# Fitting a nanobody to a BMC domain

A methionine sits on a helix of our target, a BMC domain-containing protein from Bacillaceae, amid a greasy patch that extends to a neighbouring strand. The binder is a nanobody that covers this patch with CDR2 and framework residues. All structures and binding effects here come from computation, not from measurement at the bench.

Target: MKRSLGLIEVIGTVTAMIAIDAMSKHAFVEVIKVEEAGSGLLTIMIEGDLASVQAALEVGATQASHHGEVVTMKSIPKPDDKMYGKLIPDKEGDSA

Starting nanobody: QVQLQESGGGLVQPGGSLRLSCAASGSITSKNLVGWYRQAPGKQREPVAISVTSDNTIYAEPVKGRFTISRDNAQNKVYLQMNSLKPEDTAVYYCWLNDQPTRSDSWGQGTQVTVSS

Predicted complex (target, then binder):
């Protein structure tokens, strides 16, 4: 089942970790990836149903903004397979 | 609910190394976030390292390059390798696991790390 994606971009690693912590406790969303895009910008990706993704992004941004800068937030309702692959190219990379 | 128990803390001189271990009472899966937090005297608990997957990790800036989080799925353990320790790393270190499907947090009891000459 394909779920909606959420993205939040922040400046600084502790700010990102605060966002991850806040979002991991909210609604039925799953933190699926954190990626450093350069210049101190970090992108955290979550997935869940659209309402849950939007609510989690708000909570994550609120908590992160107490520590640092939130640059962008987006939700992507049910991305198609090609878009999903571009956003999450390293799907769950457990090389167990 | 998964129970967590840390070990490996202690007294170490500046520049030394410690390896913290966290034993989980249940399976650690790809749906689990795992991490380490720390709390210094008089301060709030703060994140140190978070592992989203075995290959996707993030570190607080003061520890980046010095600390390494890892998982051992076969033994249900999480580790924190701490190198080049400094007095400001003195804190109680807590293992953390979030089971994302159930949105439940588990915390260990903490292990003291003291970096002093």
């Amino acid at each position: 089942m394909k779920r909606s994606l959420g993205l939040i971009e922040v400046i600084g690693t502790v700010t990102a970790m605060i966002a991850i912590d806040a979002m991991s406790k909210h609604a039925f969303v799953e933190v699926i990836k954190v990626e450093e895009a350069g210049s101190g910008l970090l992108t955290i990706m979550i997935e869940g149903d659209l309402a849950s993704v939007q609510a989690a992004l708000e909570v994550g941004a609120t908590q992160a903004s107490h520590h640092g800068e939130v640059v962008t937030m987006k939700s992507i309702p049910k991305p198609d397979d090609k878009m999903y692959g571009k956003l999450i190219p390293d799907k769950e990379g457990d090389s167990a | 609910q998964v129970q967590l128990q840390e070990s490996g803390g202690g007294l170490v001189q500046p520049g030394g190394s410690l390896r913290l271990s966290c034993a989980a009472s249940g399976s650690i899966t790809s749906k689990n976030l795992v991490g380490w937090y720390r709390q210094a005297p008089g301060k709030q608990r703060e994140p140190v390292a978070i592992s989203v997957t075995s290959d996707n990790t993030i570190y607080a800036e003061p520890v980046k390059g010095r600390f390494t989080i890892s998982r051992d799925n076969a033994q249900n353990k999480v580790y924190l390798q701490m190198n080049s320790l400094k007095p400001e790393d003195t804190a109680v270190y807590y293992c953390w696991l979030n089971d994302q499907p159930t949105r439940s947090d588990s915390w260990g009891q903490g292990t003291q790390v003291t970096v002093s000459s």

Numbering runs sequentially along each chain, not by an antibody scheme, making that methionine the target's Met17. Each step mutates the best nanobody so far, the incumbent, and is compared with it.

## 1. p.Ser30Asp and p.Leu33Phe

In CDR1, Ser30 has no regular partner, while Leu33 rests against target Val31. Predicted affinity decreases sharply. The variant cannot be placed reliably, so the cause is unclear, though phenylalanine may be too bulky here.

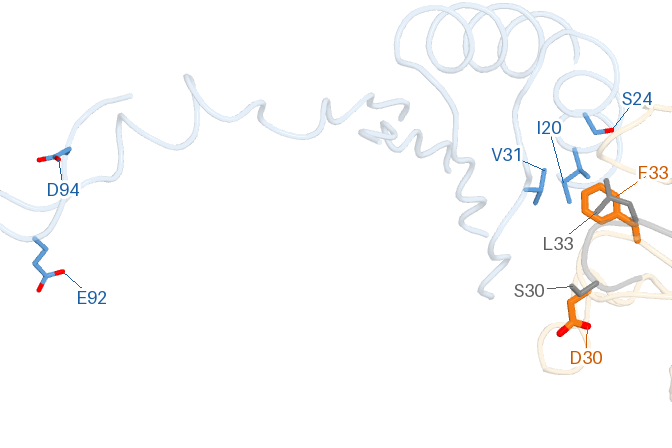
p.Leu33Phe and p.Ser30Asp near target Ile20, Val31 and Glu92, with old side chains gray, new ones orange and target residues blue. Throughout, dashed lines are the polar contacts of just the one model drawn; the text counts only contacts that most of the models share.

## 2. p.Ile58Lys

Ile58 in CDR2 nestles among target Thr13, Met17, Val34 and Leu42. The variant is a poorer predicted binder. Lysine still reaches Val34 and Leu42 but loses the helix, and the binder's Val52 leaves the strand. A charge probably suits this oily hollow badly.

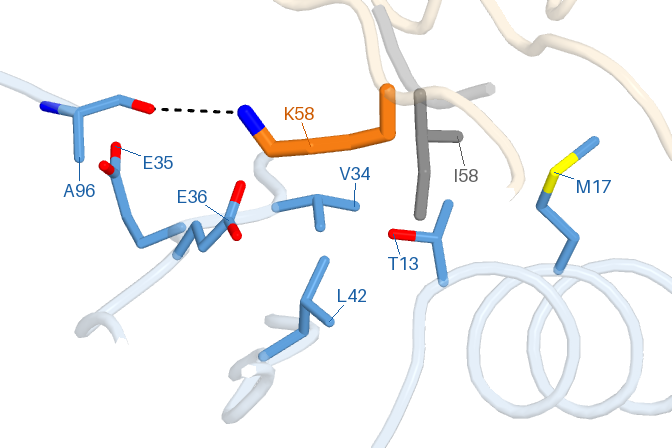
p.Ile58Lys with target Thr13, Met17, Val34 and Leu42.

## 3. p.Leu33Gln

Glutamine alone replaces the leucine beside target Val31. Predicted affinity decreases steeply, and the binding geometry becomes uncertain. An amide is likely a poor substitute for hydrocarbon against valine.

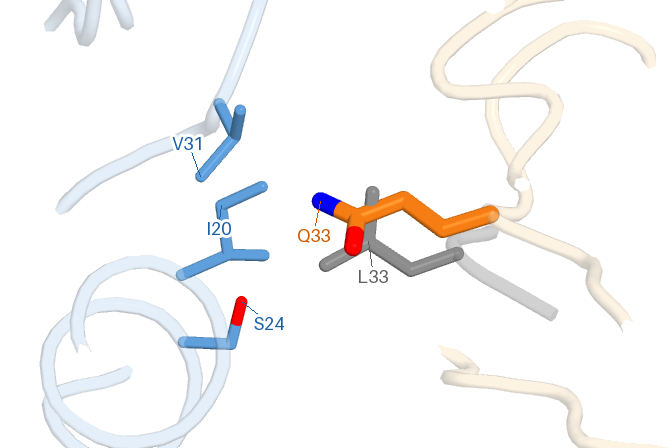
p.Leu33Gln with target Ile20, Ser24 and Val31.

## 4. p.Asp55Leu and p.Arg103Tyr

Asp55 in CDR2 makes no lasting contact, and Arg103 in CDR3 lies along the target's loop at His26 and Ala27. The result is a much poorer predicted binder. With no dependable model of the complex, neither mutation can be singled out.

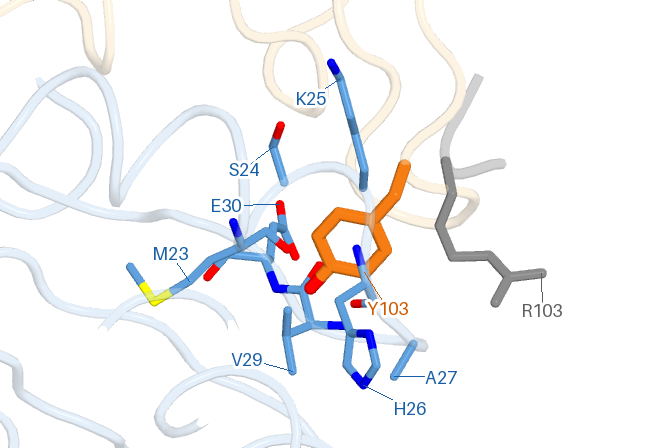
p.Arg103Tyr, superimposed on the earlier design's pose, near target Ser24, His26 and Ala27.

## 5. p.Ser30Gln and p.Thr53Phe

Ser30 is free of the target, whereas Thr53 in CDR2 touches target Glu92. Predicted affinity decreases. An aromatic ring may be unwelcome beside that acidic tail, but the docking is too doubtful to say.

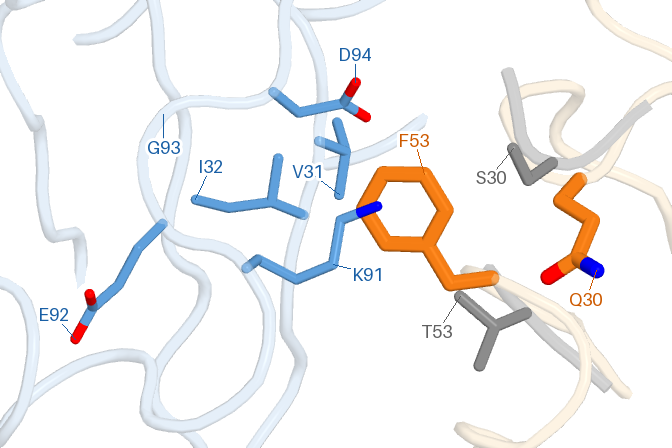
p.Thr53Phe and p.Ser30Gln near target Ile32, Lys91 and Glu92.

## 6. p.Asn32Thr and p.Arg103Lys

Asn32 in CDR1 has no consistent contact, and Arg103 leans on target His26 and Ala27. Predicted affinity increases greatly, making this the incumbent.

Lys103 keeps those contacts and adds hydrogen bonds to the backbone of target Ser24, His26 and Val29. Its compact ammonium group plausibly suits the carbonyls gathered where the helix ends. Thr32 stays off the target but could shape CDR1, so the credit cannot be divided.

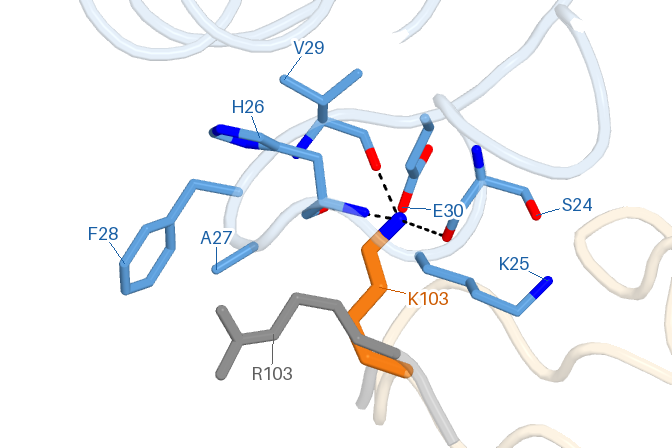
p.Arg103Lys with target Ser24, His26, Ala27 and Val29.

## 7. p.Leu33Asn

Leu33, still against target Val31, becomes a polar residue of similar size. This is a far poorer predicted binder, with no trustworthy placement. Together with glutamine, it suggests that the position needs a nonpolar surface.

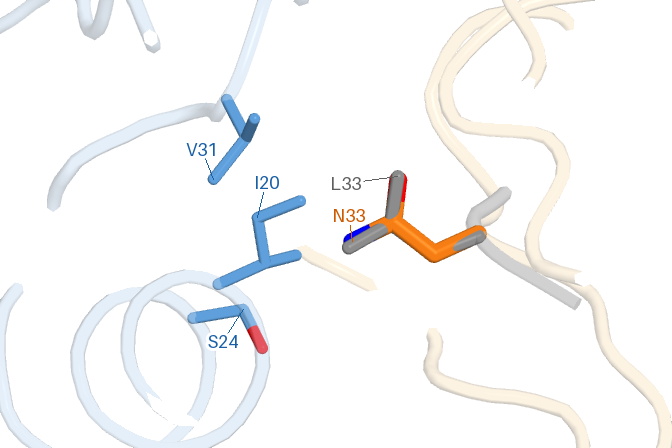
p.Leu33Asn with target Ile20, Ser24 and Val31.

## 8. p.Ile58Leu and p.Gln100Leu

Ile58 fills the hollow by target Met17. Gln100 in CDR3 touches target Glu30 and Val31, hydrogen-bonding to the latter's backbone. Predicted affinity decreases markedly, and the pose is unresolved. Leucine branches differently from isoleucine and cannot make glutamine's side-chain bonds, so either change could matter.

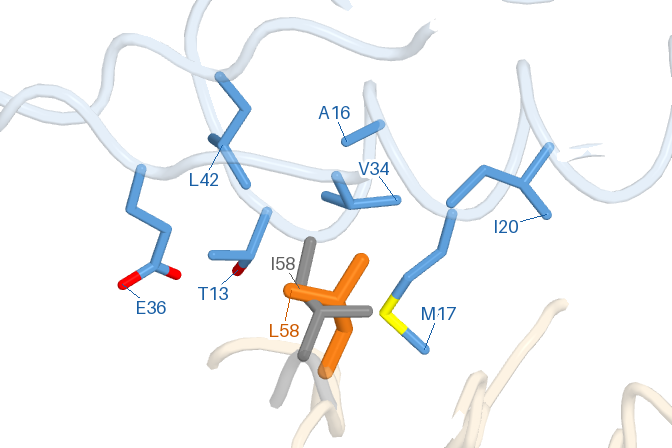
p.Ile58Leu with target Thr13, Met17, Val34 and Leu42.

## 9. p.Lys31Arg

Lys31 in CDR1 forms a salt bridge with target Glu30. Arginine gives a better predicted binder and is carried forward. The same bridge persists, so the contacts do not explain the gain, although the flat guanidinium group may pair more favorably with the carboxylate.

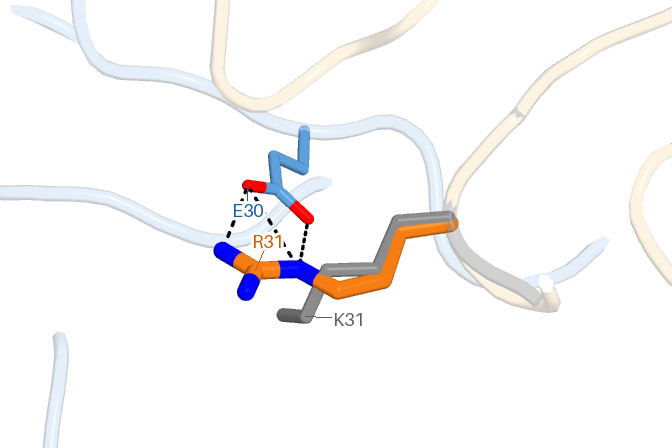
p.Lys31Arg with target Glu30.

## 10. p.Asn56Tyr

Asn56 in CDR2 sits against target Val34 and hydrogen-bonds to its backbone. With tyrosine, predicted affinity decreases. The ring touches target Lys33, Val34 and Lys91, but the hydrogen bond is gone. Broader contact apparently does not repay leaving a strand edge without its polar partner.

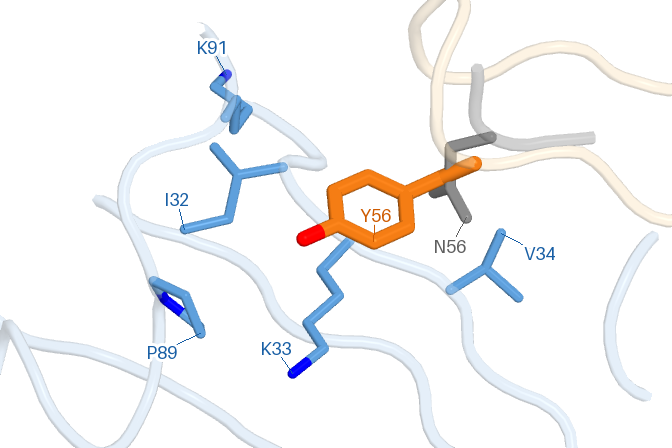
p.Asn56Tyr with target Lys33, Val34 and Lys91.

## 11. p.Val52Ile and p.Asn98Ile

Val52 in CDR2 meets target Val31 and Ile32, while Asn98 in CDR3 touches target Ser24 and bonds to its backbone. Predicted affinity increases, and both mutations join the incumbent.

The longer Ile52 also reaches target Ile20. Ile98 gives up the hydrogen bond and lies against Ser24 and Lys25, while the binder's Asp105 loses its salt bridge to Lys25. Extra hydrophobic burial probably outweighs these losses, though neither mutation is tested alone.

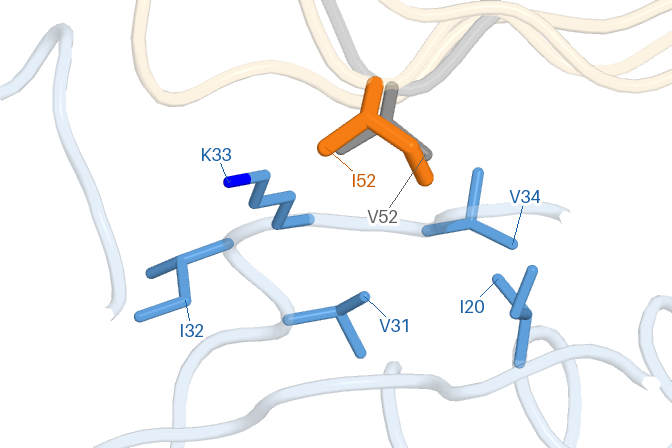
p.Val52Ile with target Ile20, Val31 and Ile32.

## 12. p.Tyr59Leu and p.Gln100His

Tyr59 in CDR2 bonds through its own backbone to target Thr13, and Gln100 to the backbone of target Val31. Predicted affinity is essentially unchanged, so the incumbent stays.

Leu59 only grazes Thr13 and Met17. His100 hydrogen-bonds to target Glu30 instead of Val31, and the binder's Lys103 gains a salt bridge to Glu30 while releasing His26. Gains and losses may cancel.

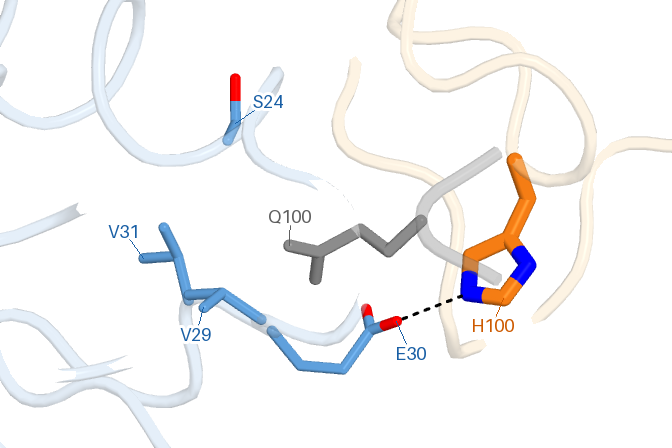
p.Gln100His with target Val29, Glu30 and Val31.

## 13. p.Leu33Ser and p.Ile98Leu

Leu33 covers target Val31, and Ile98 adjoins target Ser24 and Lys25. A far poorer predicted binder results, its orientation in doubt. Serine fits the pattern of polar residues at position 33, but Leu98 may contribute.

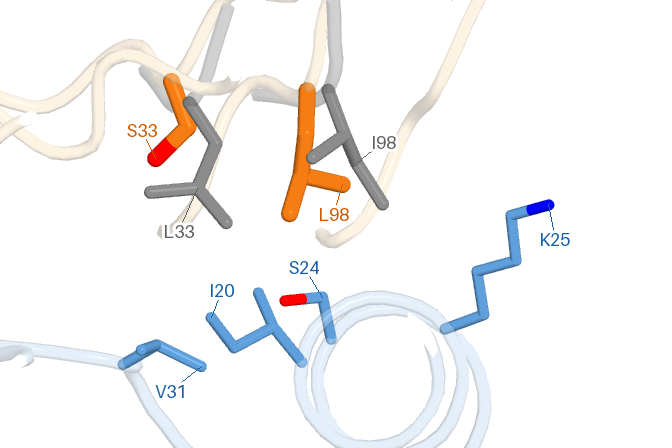
p.Ile98Leu and p.Leu33Ser with target Ser24, Lys25 and Val31.

## 14. p.Ile52Trp and p.Gln100Ile

Ile52 spans target Ile20, Val31 and Ile32, and Gln100 holds the backbone of Val31. Predicted affinity decreases heavily, with no convincing arrangement of the chains. Tryptophan may overfill the space, though the effect of Ile100 cannot be separated.

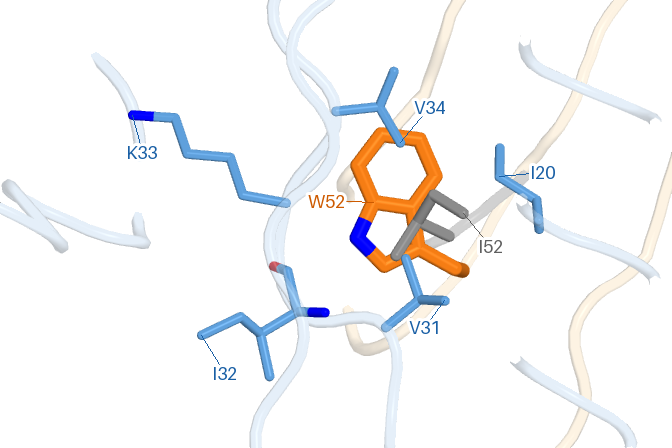
p.Ile52Trp with target Ile20, Val31 and Ile32.

## 15. p.Leu33Glu and p.Asp105Tyr

Leu33 contacts target Val31, while Asp105 in CDR3 just brushes target Lys25. The pair makes a poorer predicted binder.

Glu33 trades Val31 for a hydrogen bond to target Ser24, and Tyr105 settles against Lys25. Elsewhere, the binder's Pro47 and Ile52 lose target Val14 and Ile20, respectively. The new contacts seem insufficient to offset the lost hydrophobic packing.

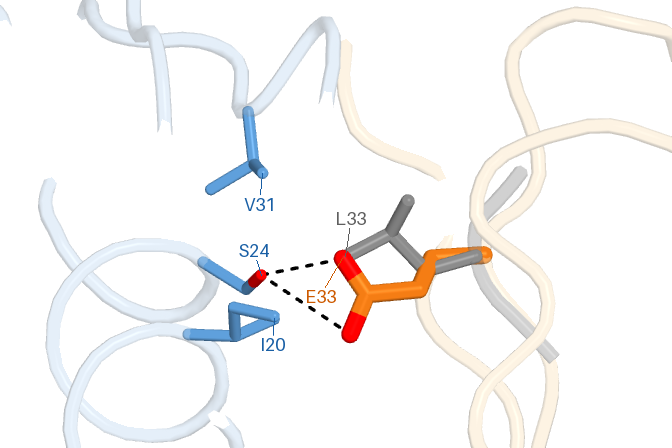
p.Leu33Glu with target Ile20, Ser24 and Val31.

## 16. p.Ile98Gln and p.Gln100Tyr

Ile98 borders target Ser24 and Lys25, and Gln100 borders target Glu30 and Val31. There is a large decrease in predicted affinity. The modelled complex is too uncertain to distinguish lost packing at position 98 from crowding at 100.

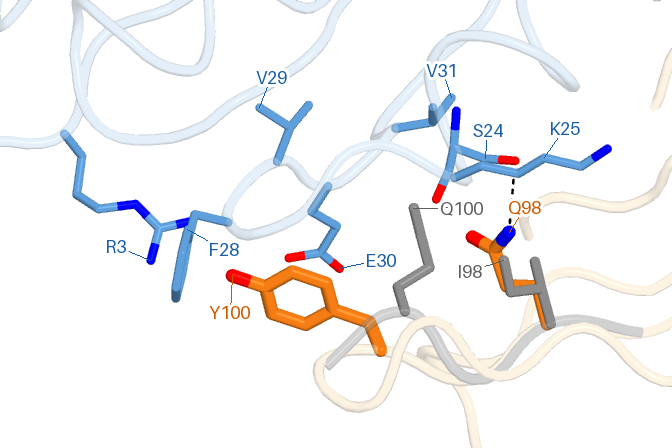
p.Gln100Tyr and p.Ile98Gln with target Ser24, Lys25, Glu30 and Val31.

## 17. p.Arg31Lys and p.Gln100Pro

Arg31 pairs with target Glu30, close to the like-charged target Arg3, and Gln100 bonds to target Val31. Predicted affinity holds roughly level, and the incumbent remains.

Neither new residue keeps a stable contact. The binder's Ile52 shifts from target Ile20 toward Lys33 and Val34, and its Trp96 meets target Asp21. Such adjustments may compensate; evidently neither the Glu30 bridge nor Gln100's bond is indispensable.

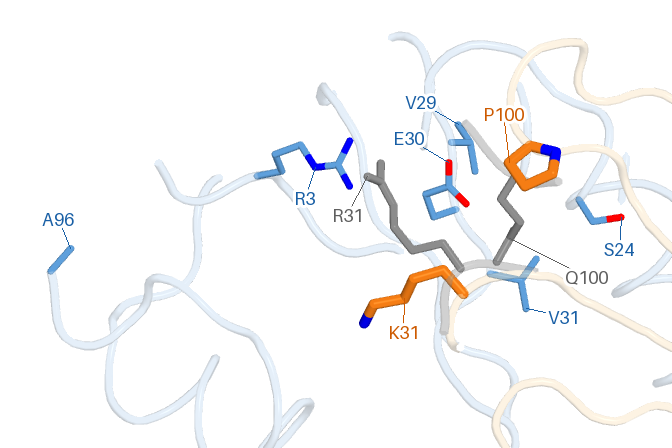
p.Gln100Pro and p.Arg31Lys with target Arg3, Glu30 and Val31.

## 18. p.Trp96Phe

Trp96 in CDR3 only skims target Asp21 and Ser24. Predicted affinity decreases with the smaller ring. Phe96 stays clear of the target, while the binder's Leu33 loses target Val31 and Ile52 slides off target Ile20. Tryptophan may therefore prop its neighbours in place.

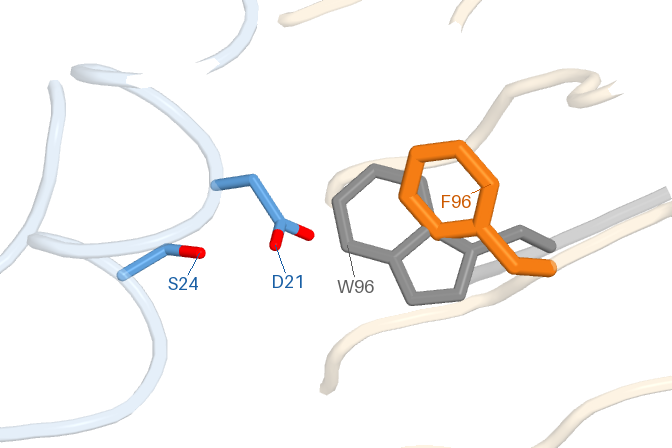
p.Trp96Phe with target Asp21 and Ser24.

## What this target wants

The best design is that of step 11, carrying p.Lys31Arg, p.Asn32Thr, p.Val52Ile, p.Asn98Ile and p.Arg103Lys. It is a much better predicted binder than the start, with a confidently modelled interface.

Final nanobody: QVQLQESGGGLVQPGGSLRLSCAASGSITSRTLVGWYRQAPGKQREPVAISITSDNTIYAEPVKGRFTISRDNAQNKVYLQMNSLKPEDTAVYYCWLIDQPTKSDSWGQGTQVTVSS

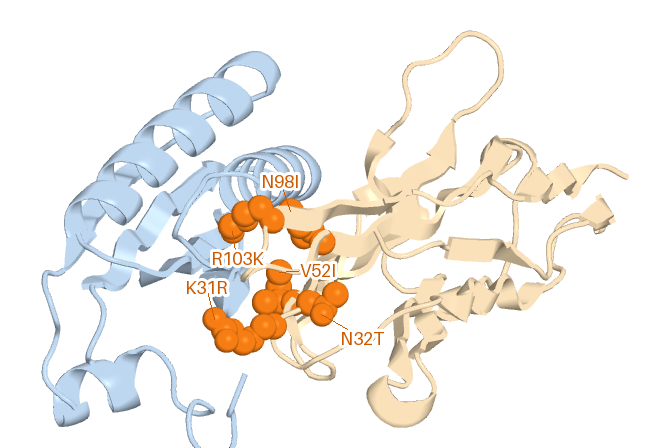
The final complex, with the target pale blue, the binder pale orange and side chains that differ from the start as orange spheres.

The predictions favor medium-sized aliphatic side chains over the target's greasy patch: Leu33 against Val31, Ile58 between Met17 and Val34, and Ile52 reaching Ile20. The binder's Pro47 and Ile50, never varied, also cover Met17, and Trp96 seems to provide support.

Around the rim, they favor Asn56 for the backbone of target Val34 and Lys103 for the loop after Ser24. Arginine at 31 is preferred opposite target Glu30, though dispensable in one combination. The evidence for Thr32, Ile52, Ile98 and Lys103 comes from paired mutations. Position 100 tolerates histidine or proline in the pairs tried, whereas every pair with leucine, isoleucine or tyrosine there fares badly.

The predictions argue against polar residues at 33, lysine at 58, trading Asn56's hydrogen bond for an aromatic ring, and shrinking Trp96. Large rings at 33 or 52 also look risky, though neither is tested alone.